Designing a minibinder for a PIN domain protein

The surface this binder covers belongs to a PIN domain-containing protein from Comamonadaceae. It is made of helices and neighboring loops, with nonpolar side chains lying among charged ones. The binder is helical and 76 residues long. Nothing here has been made or tested in a laboratory: all structures and binding effects are computed.

Target sequence: MLVVDASAFASWAFPDEGRDRVSQALIRVMTQEESATSTAIFPLEAMHAAGRALARGRFSPAAHQHVLRLLSRLPVALAPMRVSPLEFWSWSQPLGLTPYDAAYLRLALDLEAPLVTMDRALQRACHQIDHPVITDLT

Starting binder: AFFRFLKNIFSLVLDEEEFRDLRREIRRWLRDNKPDFRDDESEDDFIDRLSDAEYGALFDFIFRQLARVRRRRRRR

Here is the predicted structure of the unmutated complex.
């Protein structure tokens, strides 16, 4: 079981290279060698990142379509938030995360699953609480 | 565009021969499953005009082929 965020998807699916650990994790998910879950905001964040990349000229329109079609086929279950907003806020504040980033980490903790990310704030938070993280950040 | 996209997402998990084999399997699948696909037509151009449902079927095939390659590697 893995928890994946939008930055992991982008680092694999966008036209950048050198994301060895993250790309291999996403391939294991796609081939059903590994199960994956994410937050309900994951598809929106991934679509937003792809739209920004298109607007900046990183994608052709055809490549953008391929990325969005890949996103729609990604076998990632979407999980609801199971914690009240007050409890969530109180837990997340010492980690220095936005609520969006904290939602991914909380889901990973609740599932006892590694977090797959290319976000530096999430990597640092995982290290702070000694939670397993799959990343290509140094 | 389509095969450049595939190469981007698979380059770290397929070698050049395996990617060429996957590309041949995709062409064969198109010939077998898409009667309007012509042998003188580029795969990229044809795939760019697939419906969402047809694209989904193609991706299911592609990821099944990838899974077969990965299973073979584990048995070695």
């Amino acid at each position: 079981m893995l928890v994946v965020d939008a930055s992991a998807f982008a680092s694999w699916a966008f036209p950048d290279e050198g994301r060895d650990r993250v790309s291999q994790a996403l391939i294991r998910v796609m081939t059903q060698e590994e199960s994956a879950t994410s937050t309900a905001i994951f598809p929106l964040e991934a679509m937003h990142a792809a739209g920004r990349a298109l607007a900046r000229g990183r994608f052709s329109p055809a490549a953008h379509q391929h990325v969005l079609r890949l996103l729609s086929r990604l076998p990632v279950a979407l999980a609801p938030m199971r914690v009240s907003p007050l409890e969530f806020w109180s837990w997340s504040q010492p980690l220095g995360l936005t609520p969006y980033d904290a939602a991914y980490l909380r889901l990973a903790l609740d599932l006892e699953a590694p977090l797959v990310t290319m976000d530096r704030a999430l990597q640092r938070a995982c290290h702070q609480i000694d939670h397993p993280v799959i990343t290509d950040l140094t | 565009a389509f095969f450049r996209f595939l190469k981007n997402i698979f380059s770290l998990v397929l070698d050049e021969e395996e990617f060429r084999d996957l590309r041949r399997e995709i062409r064969r699948w198109l010939r077998d499953n898409k009667p309007d696909f012509r042998d003188d037509e580029s795969e990229d151009d044809f795939i760019d005009r697939l419906s969402d449902a047809e694209y989904g079927a193609l991706f299911d095939f592609i990821f099944r082929q990838l899974a077969r390659v990965r299973r073979r590697r584990r048995r070695r």

Each variant is built from the incumbent, the best design so far, and compared with it. Mutations are always in the binder, and they come in groups, so explanations are inferences.

1. Do F2->H, L50->E and D60->Y sacrifice binding strength? Yes, a great deal of predicted strength is lost. In the incumbent, F2 in helix 1 rests on target H66, the backbone of loop residue L50 hydrogen-bonds to target R69, and D60 in helix 4 forms a salt bridge with target R73. Tyrosine cannot replace that charge pairing, but the variant has no reliable pose in which to check the cause.

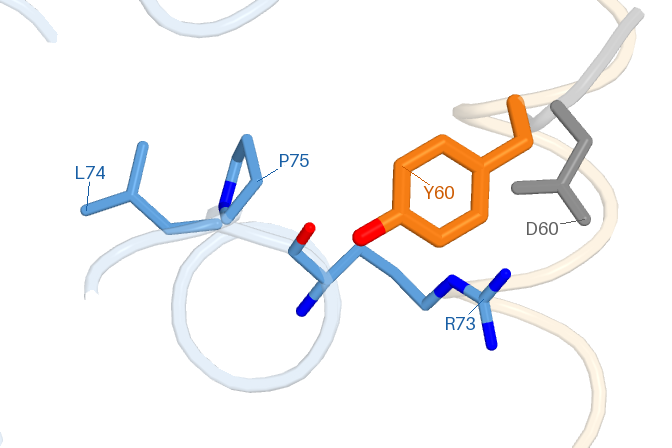
D60->Y laid onto the incumbent's pose near target R73, L74 and P75, with the old side chain gray, the new one orange and target residues blue. In every panel, a dashed line is a polar contact in that particular model; the text counts only contacts that most of the models share.

2. F2->R, L12->A and R70->E: keep or toss, binding-wise? Toss; predicted binding is far worse. Loop residue L12 normally lies against target D20, while R70 in helix 4 touches target I27 and pairs with target E33. Glutamate there might repel E33, and F2 again loses its ring, but the new placement is too uncertain to read.

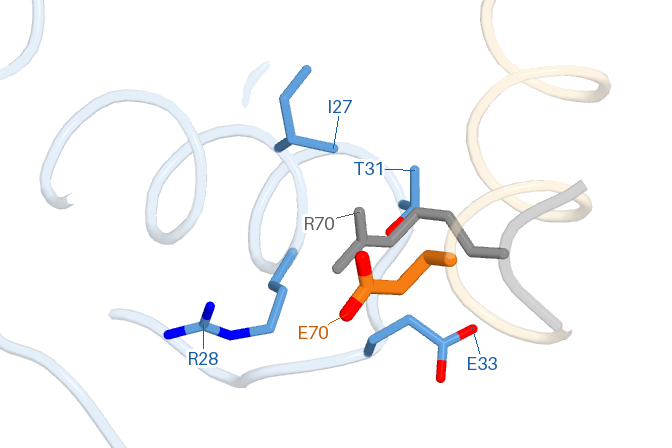
R70->E with target I27, R28, T31 and E33.

3. Could L12->I, L66->S and R70->F cost the binder some of its grip? Yes, the modelled grip loosens. I12 extends its contact from target D20 to S23 and Q24. In helix 4, however, S66 only grazes target T31, where leucine packed, and F70 gives up target I27 and the E33 salt bridge. These losses probably outweigh any gain.

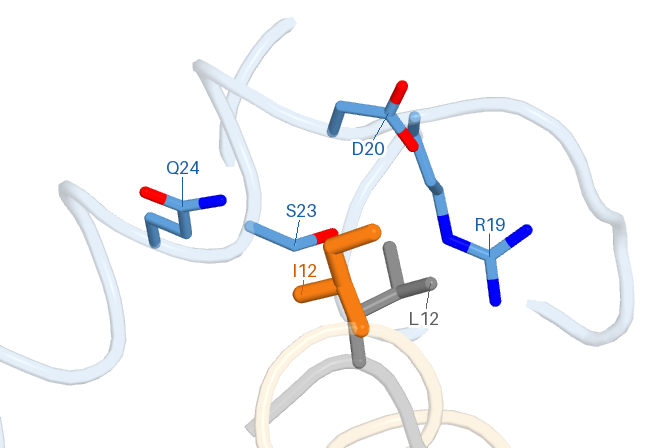
L12->I with target R19, D20, S23 and Q24.

4. Can you tell me whether F5->N, N8->W and D60->E affect binding? They seem to: predicted binding weakens sharply, and no dependable pose emerges. In the incumbent's helix 1, F5 covers target H66, V67 and L70, and N8 hydrogen-bonds to the backbone of target F14. Small, polar asparagine is a poor substitute for F5, though bulky W8 or the longer acid facing target R73 could also contribute.

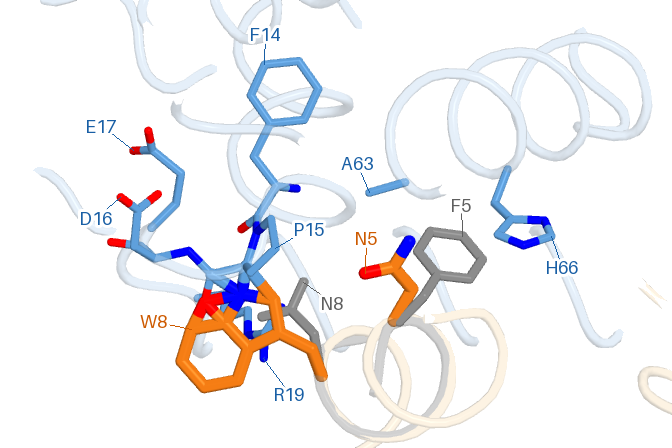
N8->W and F5->N with target F14, P15, E17 and H66.

5. Are A1->L, N8->Y and L12->D harmful or helpful? Harmful, the prediction suggests. The terminal residue still only brushes the target. Y8 keeps the hydrogen bond to target F14 and adds packing on F14 and P15. D12 reaches target R19 and bonds to the backbone of D20, but sets its negative charge beside D20's own, a plausible liability.

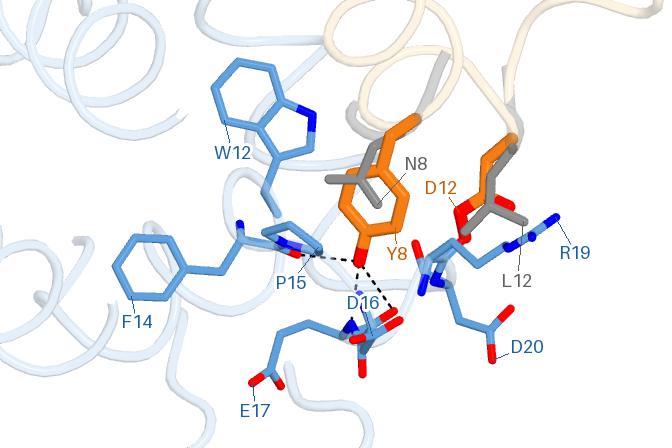
N8->Y and L12->D with target F14, P15, R19 and D20.

6. If we introduce R4->A, I9->L and L12->V, should we expect the binder to improve? Yes, improvement is expected, and this variant becomes the incumbent. Position 4 in helix 1 has no lasting target contact either way. In the same helix, L9 keeps isoleucine's backbone hydrogen bond to target W12 and its packing on W12, A13 and L70. V12 adds target S23 and Q24 to D20. That broader fit may help, although I12 made the same contacts in a losing variant.

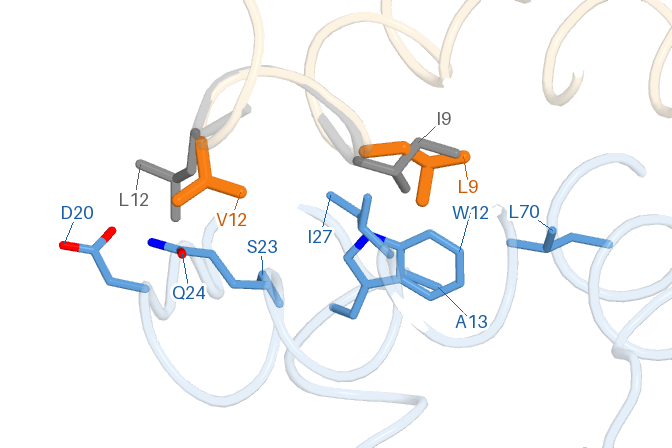
I9->L and L12->V with target W12, A13, D20, S23, Q24 and L70.

7. Do I62->V and R73->K sacrifice binding strength? No, predicted strength improves, and both are carried forward. Neither helix 4 position holds a steady contact with the target, before or after. Binder R70 gains packing on target E33, but the contacts offer little explanation for the gain.

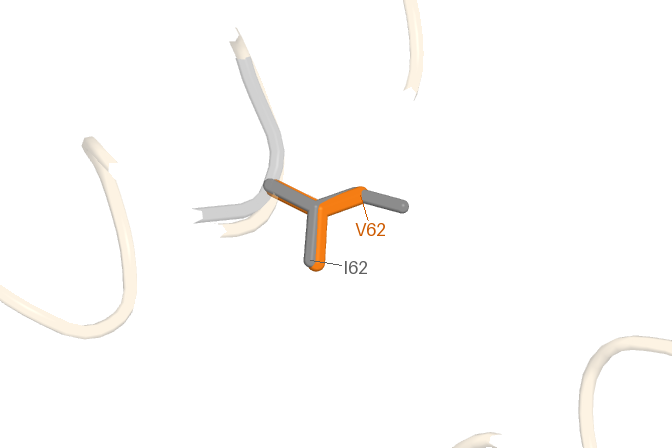
I62->V, with no target residue close enough to be drawn.

8. A4->E, F5->L and Q65->E: keep or toss, binding-wise? Either; predicted binding hardly changes, so the incumbent stays. The glutamates, in helices 1 and 4, find no steady partner. L5 holds target H66 but lets go of V67 and L70. Elsewhere, binder A1 settles on target A62 and binder R70 stops packing on E33. A smaller nonpolar residue seems tolerable at position 5.

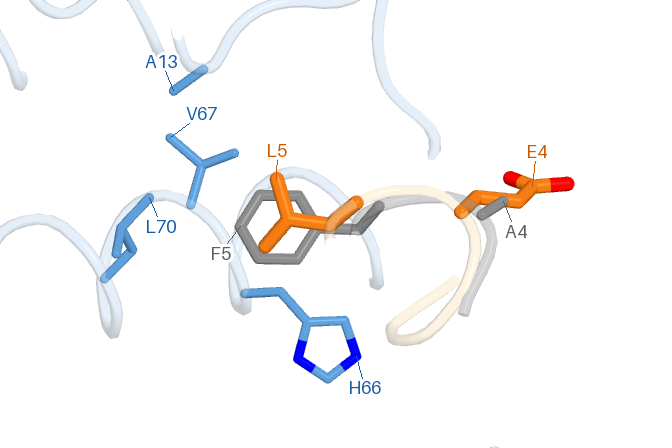
F5->L and A4->E with target A13, H66, V67 and L70.

9. Could L9->K, F59->V and A67->V cost the binder some of its grip? Yes, the computed grip loosens greatly. K9 hydrogen-bonds to the backbone of target W12 and F14 but leaves target L70. In helix 4, F59 spans target R69, L70 and R73, whereas valine reaches only R73. V67 still meets target T31, though binder L66 no longer does. Uncovering L70 and placing a charge in a nonpolar patch are likely costs.

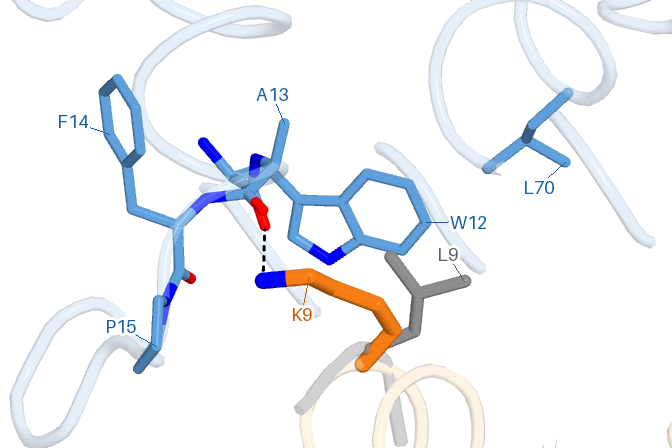
L9->K with target W12, A13, F14, P15 and L70.

10. Can you tell me whether V12->T, S51->T and G56->A affect binding? They don't appear to in the prediction, and none is kept. T12, shaped like valine, retains target D20 and S23 but loses Q24. Loop position 51 still only skims target R69. A56 in helix 4 packs on target R73, which glycine hardly reached, while binder F59 loses that contact, perhaps an even trade.

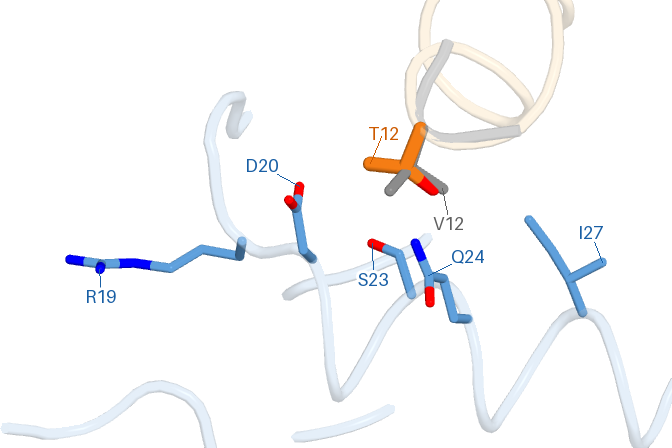
V12->T with target D20, S23 and Q24.

11. Are F2->N, D60->F and A67->M harmful or helpful? Very harmful, by prediction. The mutations remove the ring on target H66 and the acid paired with target R73, and put a long side chain where alanine meets target T31. Any of these could matter; without a trustworthy pose, the new contacts are unknown.

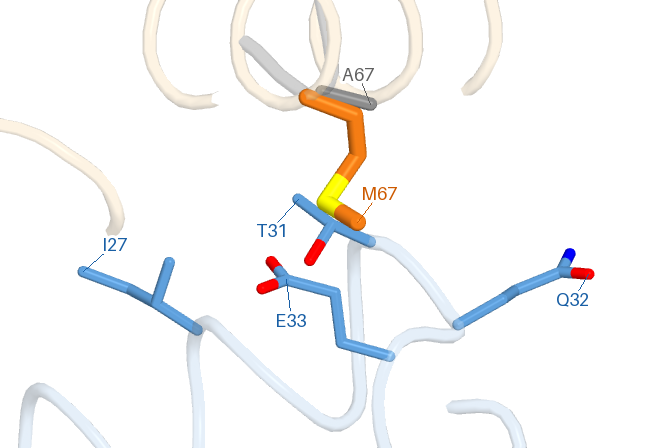
A67->M laid onto the incumbent's pose near target I27, T31, Q32 and E33.

12. If we introduce N8->H, F59->L and V69->T, should we expect the binder to improve? Yes, improvement is expected, and this is the new incumbent. N8, by now bonded to the backbone of target W12, gives way to a histidine that bonds to the backbone of W12, F14 and E17 and packs on F14 and P15. A compact ring with polar nitrogens plausibly suits this loop. L59 releases target R69 but keeps L70 and R73, and position 69 in helix 4 has no steady contact before or after.

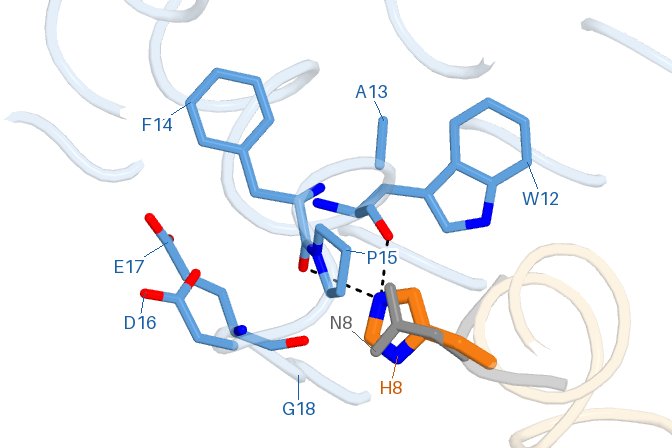
N8->H with target W12, F14, P15 and E17.

13. Do F5->Q, Y55->N and D60->A sacrifice binding strength? Yes, predicted strength falls steeply. Q5 abandons target H66, V67 and L70 for A63. Y55 in helix 4 hydrogen-bonds to target H66 and packs on H66 and R69; asparagine keeps only R69. A60 cannot form the salt bridge to target R73. Binder H8 and L59 lose packing too, suggesting that the disturbance spreads.

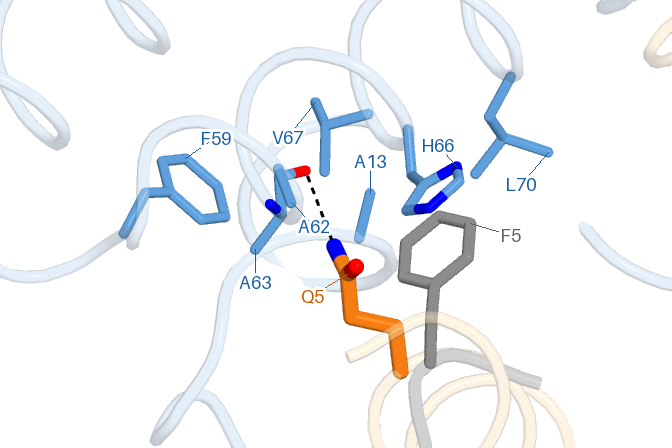
F5->Q with target A63, H66, V67 and L70.

14. L9->V, Y55->F and L59->F: keep or toss, binding-wise? Toss; modelled binding is much worse. Shorter V9 keeps target W12 but loses A13 and L70. F55 packs as tyrosine did but lacks the hydroxyl for bonding to target H66, and binder F63 slips off target W12. F59 regains target R69 and served in earlier incumbents, so positions 9 and 55 are the likelier causes.

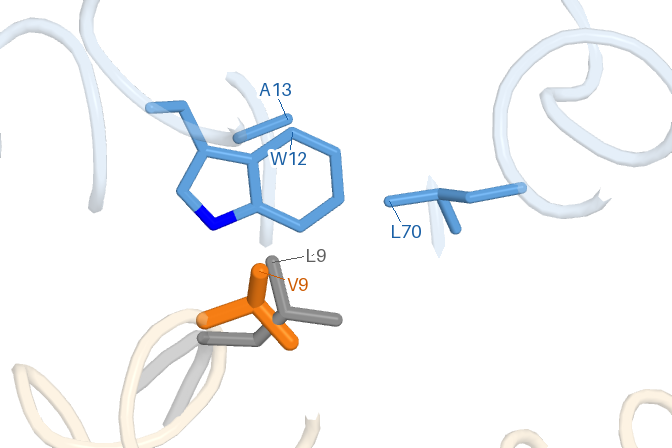
L9->V with target W12, A13 and L70.

15. Could S51->D, R70->K and R74->S cost the binder some of its grip? No, the predicted grip stays about as before, and the incumbent stands. D51 remains at the fringe of target R69. K70 loses target I27 but preserves the salt bridge to E33, while S74, in the terminal loop, gives up arginine's bridge to E33. A positive charge at position 70 may be enough.

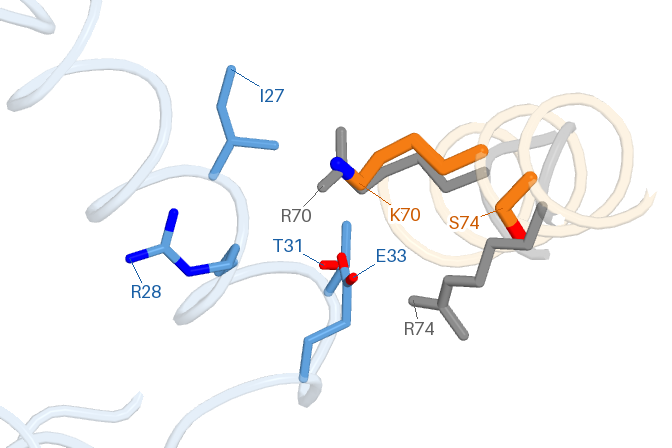
R70->K and R74->S with target I27, R28, T31 and E33.

16. Can you tell me whether D52->Y and G56->D affect binding? They seem to: predicted binding weakens. In helix 4, Y52 replaces a salt bridge to target R69 with simple packing, and D56 leans on target R73 without forming a bridge. Binder L50 loses its bond to R69, and L59 comes off target L70 and R73. Lost charge pairing and crowding could both contribute.

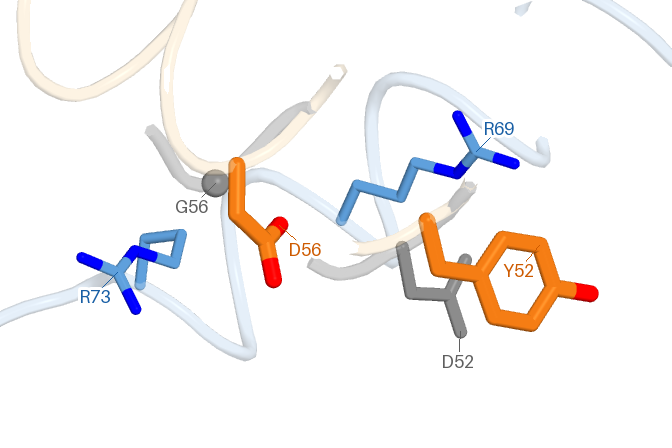
D52->Y and G56->D with target R69 and R73.

17. Are L9->M, D52->E and L59->R harmful or helpful? Strongly harmful, according to the prediction. M9 preserves leucine's contacts, and E52 keeps the salt bridge to target R69 while adding packing. R59 bonds to the backbone of target R73, but leaves target L70 and brings positive charge close to R73. That makes it the leading suspect.

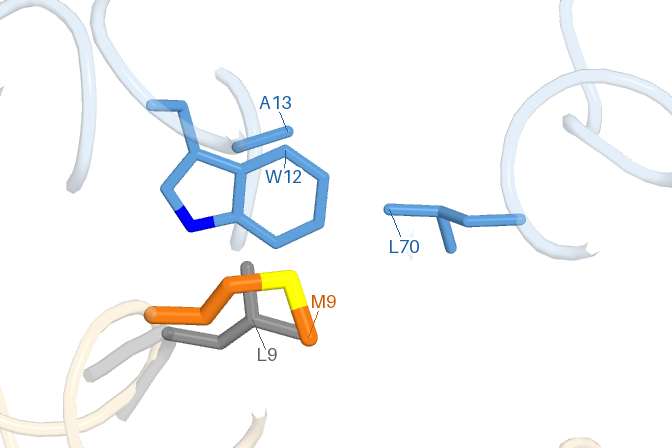
L9->M with target W12, A13 and L70.

The best design overall is variant 12, which carries R4->A, N8->H, I9->L, L12->V, F59->L, I62->V, V69->T and R73->K. It is predicted to bind far better than the starting design, and its interface is modelled with confidence.

Final binder: AFFAFLKHLFSVVLDEEEFRDLRREIRRWLRDNKPDFRDDESEDDFIDRLSDAEYGALLDFVFRQLARTRRRKRRR

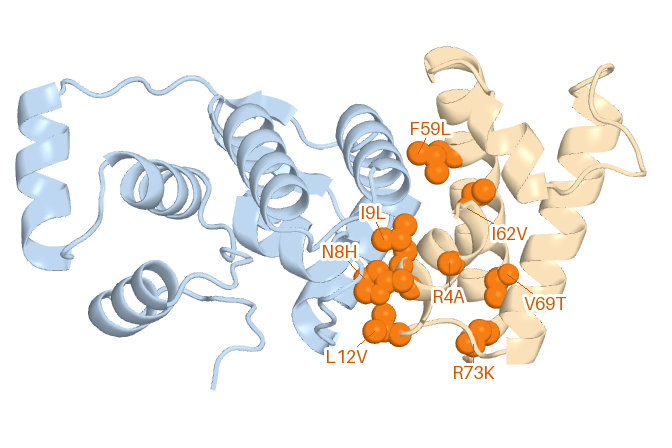
The final complex, with the target pale blue, the binder pale orange and side chains that differ from the start as orange spheres.

What does this target want? The predictions favor nonpolar cover over target W12, A13 and L70, supplied by leucine at binder positions 9 and 59 and phenylalanine at 63. Around target H66 they favor phenylalanine at 2, phenylalanine or leucine at 5, and tyrosine with its hydroxyl at 55. Histidine at 8 suits the backbone around target F14, and a small, branched, uncharged residue at 12 suits target D20 and S23. Binder L66 and A67 cover target T31.

The predictions also favor opposite charges: aspartates at binder 52 and 60 for target R69 and R73, and arginine or lysine at 70 for target E33, with binder R74 apparently dispensable. They argue against polar replacements at 2 and 5, charged or shortened side chains at 9 and 59, an acid at 12, and removing the charges at 52, 60 and 70. Since no mutation is tried alone, each preference remains an inference.